# Designing a minibinder against a bacterial luciferase domain-containing protein

This site on a bacterial luciferase domain-containing protein poses a mixed chemical problem. Greasy and aromatic side chains lie among charges of both signs, so a binder must cover the former while accommodating the latter. Every structure and binding effect described here is a computational prediction, not a measurement.

Target sequence: MSVKGAQVRITQSVTSWAGVTVQPHRFGGVEYVIGKREVGHIHGDHMVDIPFPKKVRDVLVAEGRAQPHHLLPETGWISFYLWQEEDVENAIALFRESYKIAQKQKSKSLEV

Starting binder, 84 residues: SKYEEYKALLKAYEKEKKNGKTPKEKRKRLAKAAKKISPDLGDLVDQWFEGVDEDDDEAMDEELSDFGKFLKRTIKELKKKLNQ

Backbone model:
Amino acid sequence: MSVKGAQVRITQSVTSWAGVTVQPHRFGGVEYVIGKREVGHIHGDHMVDIPFPKKVRDVLVAEGRAQPHHLLPETGWISFYLWQEEDVENAIALFRESYKIAQKQKSKSLEV
Amino acid sequence: SKYEEYKALLKAYEKEKKNGKTPKEKRKRLAKAAKKISPDLGDLVDQWFEGVDEDDDEAMDEELSDFGKFLKRTIKELKKKLNQ
């Protein structure tokens, strides 16, 4: 279960988004951050973990786009496994949804 | 021990549950207490609340409550392992 080069390709795409930076994640992975908010992280070429509000996580799981987080199924985190080539683009789409929510949360905070 | 670390974190959680601070401040104080106990527990608290709108008090209160339930369940599981 992996897609060769997925970590490099996903990193290139996600860090191209305005305000996104990359930092080390445990076990040799990387995480993508905007301000203080984690957009998500990747473990090698085989899986990604992405935080969402619980209601959004529930929809993504119900739609079959992701699974509950492999260690923290009680939370709004999802896990998504990279089995085949199209999963790279699917993972990027999931990261982009987290990114949009993070931007909306930041914009909402500034209005107050 | 992992069991003792989780018990210490639950004690810190119960202290924060009782005070009148905002949910956002409670999370920050809980994260600080967790890091003081161990790096792994600090990481756990940070991860638990990621994705939640920290300015949404209702959502934050729900996540804080669920975290307390998670701690209590985990302590029970760790105690069972010590008896084996």

Each candidate makes one swap in the binder and is compared with the reference, the best design so far.

## Candidate 1

Q: Would D to S at position 55 disrupt binding?

A: Yes, predicted binding is severely disrupted. Loop residue D55 only grazes target S109, yet with serine no reliable pose emerges. So faint a contact cannot explain the loss; perhaps aspartate supports the loop's shape.

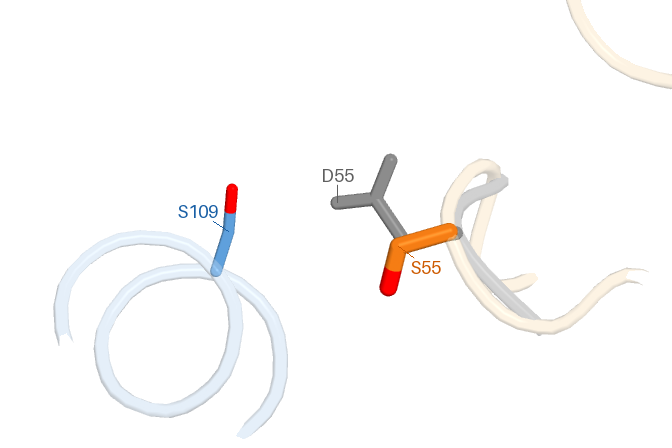
D to S at position 55 near target S109, overlaid on the reference pose, with the old side chain gray, the new orange and target residues blue. Only one of the repeated predictions is pictured each time, with dashes for its possible hydrogen bonds; the text goes by what most predictions agree on, which may be fewer bonds.

## Candidate 2

Q: Is Q to M at position 47 expected to enhance or reduce affinity?

A: It is expected to enhance it, and becomes the reference. In helix 3, Q47 rests against target L72 and W77 and hydrogen-bonds to W77 through the backbone. Methionine keeps all this and reaches target H69. A flexible, nonpolar chain probably suits this greasy patch better than an amide.

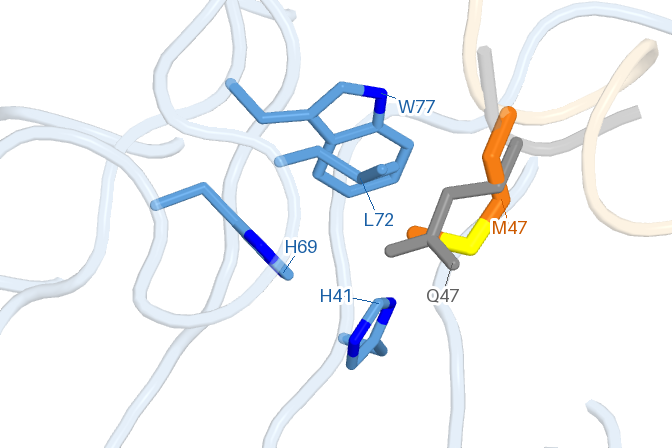
Q to M at position 47, with target H41, H69, L72 and W77.

## Candidate 3

Q: Could F to L at position 70 give a tighter hold?

A: No, the modelled hold is looser. F70, in helix 4, lies against target E74, which leucine hardly reaches. The larger ring seems to fill this space better.

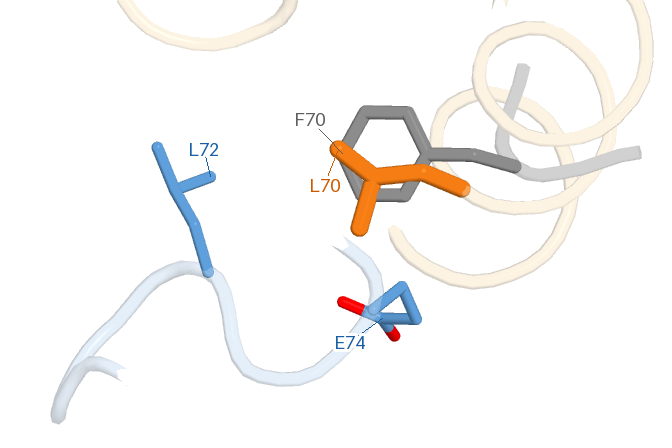
F to L at position 70, with target L72 and E74.

## Candidate 4

Q: Is binding preserved with D to E at position 53?

A: No, predicted binding is greatly reduced. Loop residue D53 leans on target Q105 and forms a salt bridge with target K108. Glutamate keeps the charge but yields no trustworthy pose, suggesting that side-chain length matters in this loop.

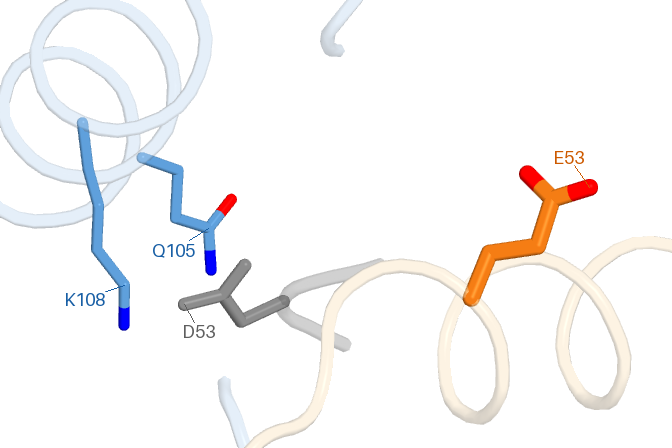
D to E at position 53, overlaid on the reference pose, with target Q105 and K108.

## Candidate 5

Q: Is complex formation favoured or disfavoured by L to Y at position 44?

A: It is predicted to be disfavoured. Both side chains contact target L72 from helix 3, but binder G51 loses its backbone hydrogen bond to target Q105. Tyrosine may nudge the binder out of position.

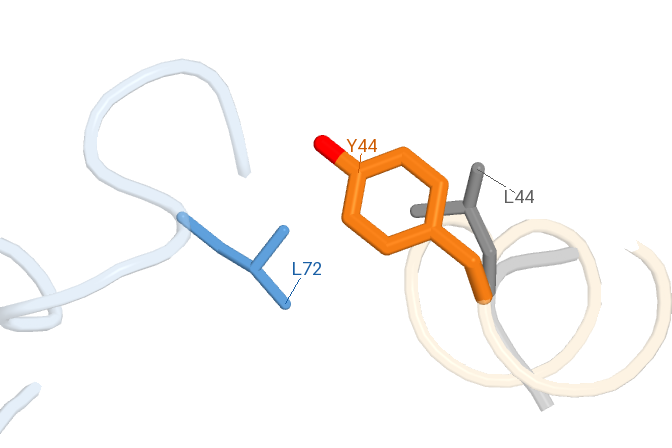
L to Y at position 44, with target L72.

## Candidate 6

Q: Would E to F at position 63 disrupt binding?

A: Yes, computed binding weakens. E63, in helix 4, forms a salt bridge with target K54. Phenylalanine merely lies against that lysine, and binder D66 loses its own bridge to K54. The ring may crowd a polar spot.

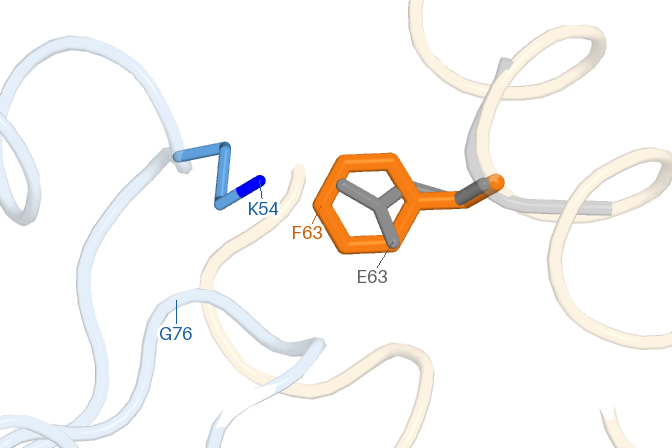
E to F at position 63, with target K54 and G76.

## Candidate 7

Q: Is E to Q at position 63 expected to enhance or reduce affinity?

A: It is expected to enhance it, and is carried forward. Glutamine trades the bridge to target K54 for light contact with target K54, E74 and T75, so that bridge is dispensable. A neutral amide may sit more comfortably near acidic E74 while letting binder D66 pair with K54.

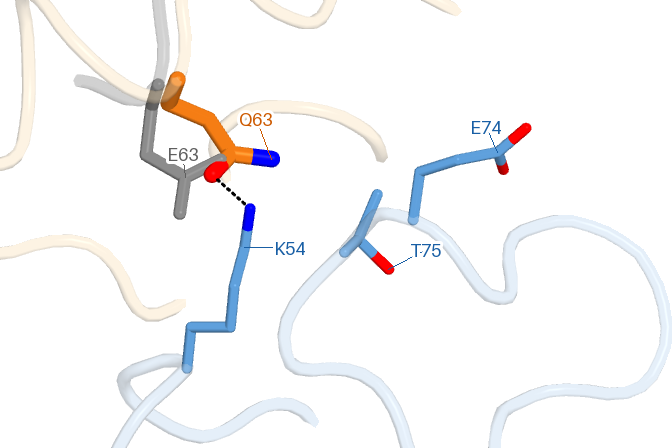
E to Q at position 63, with target K54, E74 and T75.

## Candidate 8

Q: Could S to N at position 1 give a tighter hold?

A: No, the predicted hold stays similar. Neither residue makes lasting contact with the target from this end of the chain. The reference keeps serine.

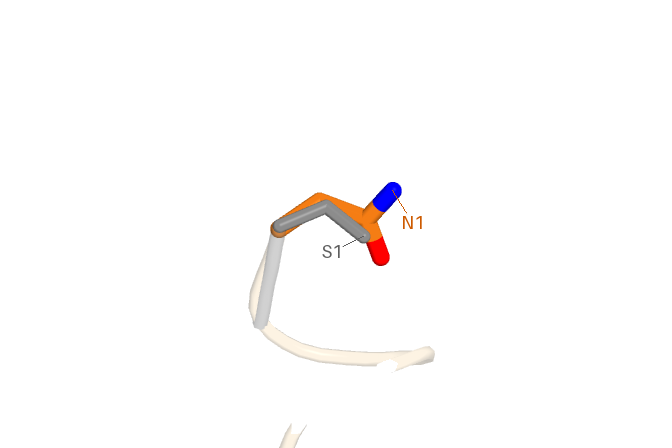
S to N at position 1, with no target residue close enough to show.

## Candidate 9

Q: Is binding preserved with G to S at position 51?

A: No, modelled binding is reduced. Loop residue G51 makes a backbone hydrogen bond to target Q105. Serine instead contacts target P51 and F52, hydrogen-bonding to the F52 backbone. The new contacts do not pay off, possibly because the loop needs glycine's backbone freedom.

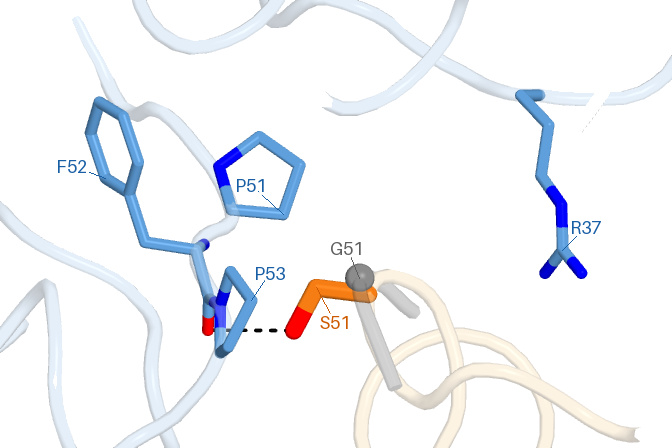
G to S at position 51, with target R37, P51, F52 and P53.

## Candidate 10

Q: Is complex formation favoured or disfavoured by E to M at position 50?

A: It is predicted to be favoured, making this the reference. Loop residue E50 lies against target E38, P51 and W77 and hydrogen-bonds to the E38 backbone. Methionine gives up that bond, keeps the packing and adds target R37, while binder Q63 gains a hydrogen bond to the target's E74 backbone. Removing an acid beside E38 and covering the P51 and W77 rings with a nonpolar chain plausibly both help.

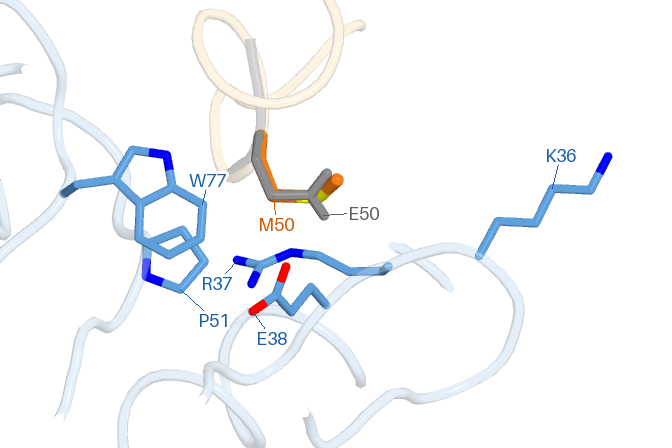
E to M at position 50, with target K36, R37, E38, P51 and W77.

## Candidate 11

Q: Would L to F at position 44 disrupt binding?

A: No, predicted binding looks undisturbed, and leucine stays. L44 now only brushes target L72, and phenylalanine makes fuller contact without benefit. Since a ring is tolerated, tyrosine's hydroxyl may explain its setback, although the reference has since changed.

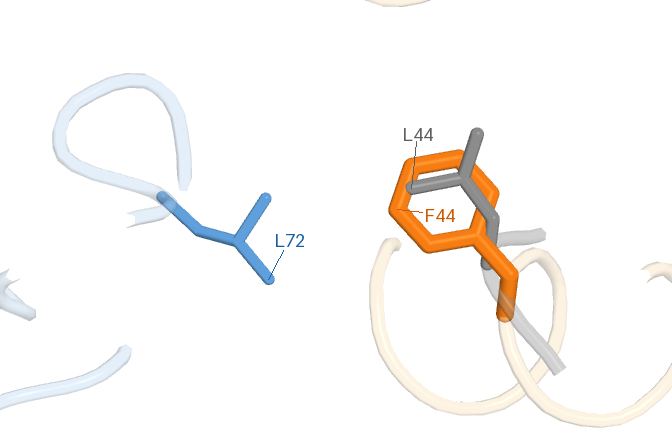
L to F at position 44, with target L72.

## Candidate 12

Q: Is W to F at position 48 expected to enhance or reduce affinity?

A: It is expected to do neither, so tryptophan stays. W48, in helix 3, covers target L72, E74 and T75. Phenylalanine lets go of L72, but binder F70 picks up contact with L72 and E74, perhaps compensating.

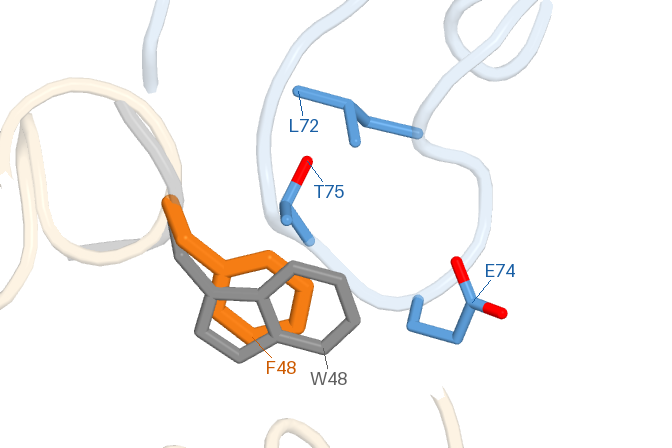
W to F at position 48, with target L72, E74 and T75.

## Candidate 13

Q: Could D to E at position 43 give a tighter hold?

A: No, the computed hold is much the same. Both acids form a salt bridge from helix 3 to target R26, and glutamate also rests against it. The flexible arginine seems to accept either length. Aspartate remains.

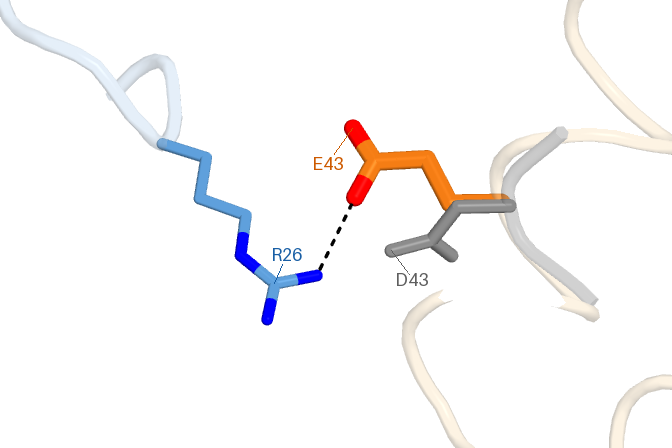
D to E at position 43, with target R26.

## Candidate 14

Q: Is binding preserved with M to L at position 47?

A: No, predicted binding is reduced. Leucine keeps the packing and backbone hydrogen bond with target W77 but loses target H69 and L72. Being nonpolar is apparently not enough, and methionine's unbranched reach probably matters too.

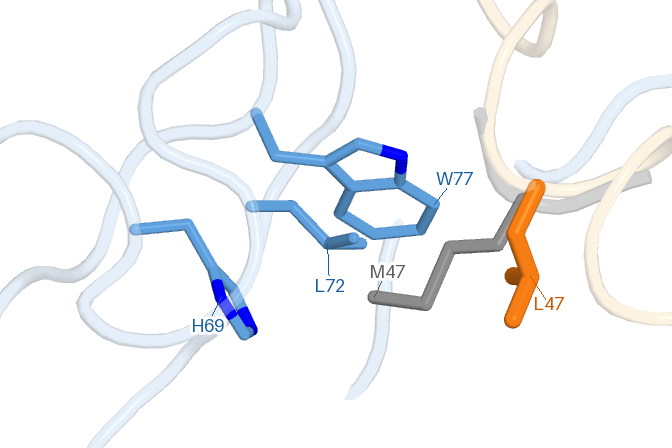
M to L at position 47, with target H69, L72 and W77.

## Candidate 15

Q: Is complex formation favoured or disfavoured by D to K at position 40?

A: Neither, by prediction, and aspartate stays. D40, in helix 3, forms a salt bridge with target R26, whereas lysine finds no stable partner. Binder D43 may be enough to satisfy that arginine.

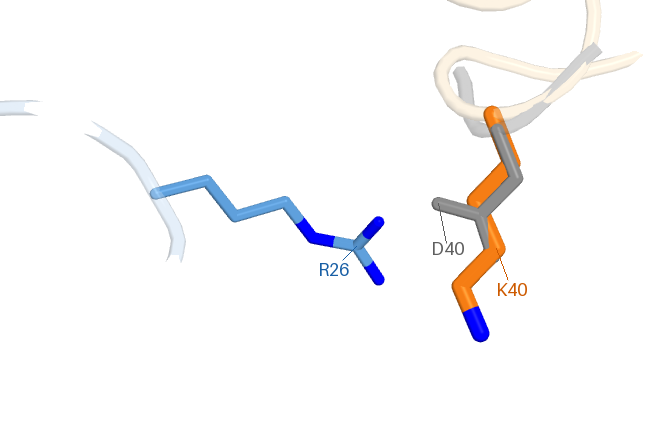
D to K at position 40, with target R26.

## Candidate 16

Q: Would W to L at position 48 disrupt binding?

A: Yes, modelled binding is badly disrupted. Leucine keeps target L72 and T75 but loses target E74, and binder Q63 loses its hydrogen bond to the E74 backbone. Binder F70 again gains contact with L72 and E74, this time without a rescue. Position 48 appears to need a broad ring against E74.

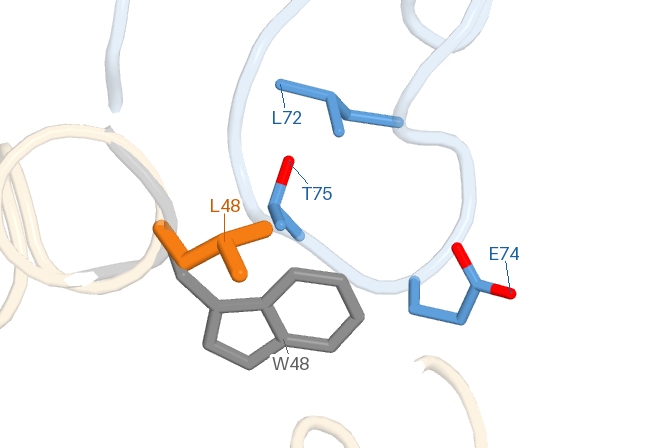
W to L at position 48, with target L72, E74 and T75.

## What this target wants from a binder

The best design is candidate 10, combining Q to M at position 47, E to Q at position 63 and E to M at position 50. Its interface is confidently modelled, and its predicted binding is far better than the starting binder's.

Final binder: SKYEEYKALLKAYEKEKKNGKTPKEKRKRLAKAAKKISPDLGDLVDMWFMGVDEDDDEAMDEQLSDFGKFLKRTIKELKKKLNQ

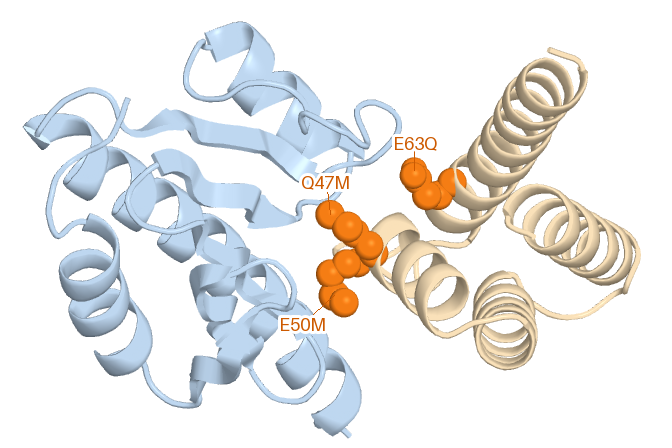
The final complex, with the target pale blue, the binder pale orange and side chains that differ from the start as orange spheres.

At the centre, the predictions favour long, flexible, nonpolar side chains around target W77: binder M47 reaching toward target H69 and L72, and binder M50 toward target R37, E38 and P51. They also favour an aromatic ring at binder position 48, against target E74 and T75, and a neutral amide at 63, near the E74 backbone.

Around the edge, binder D53 pairs with target K108, binder D66 with target K54, and binder R73 with target E74, though swaps at 66 and 73 are untested. Near target R26, either acid serves at binder position 43, and the acid at 40 is expendable.

The predictions argue against leucine at binder positions 47, 48 and 70, tyrosine at 44 and phenylalanine at 63. Above all, they favour keeping the binder's G51, D53 and D55, a loop where even conservative swaps are costly.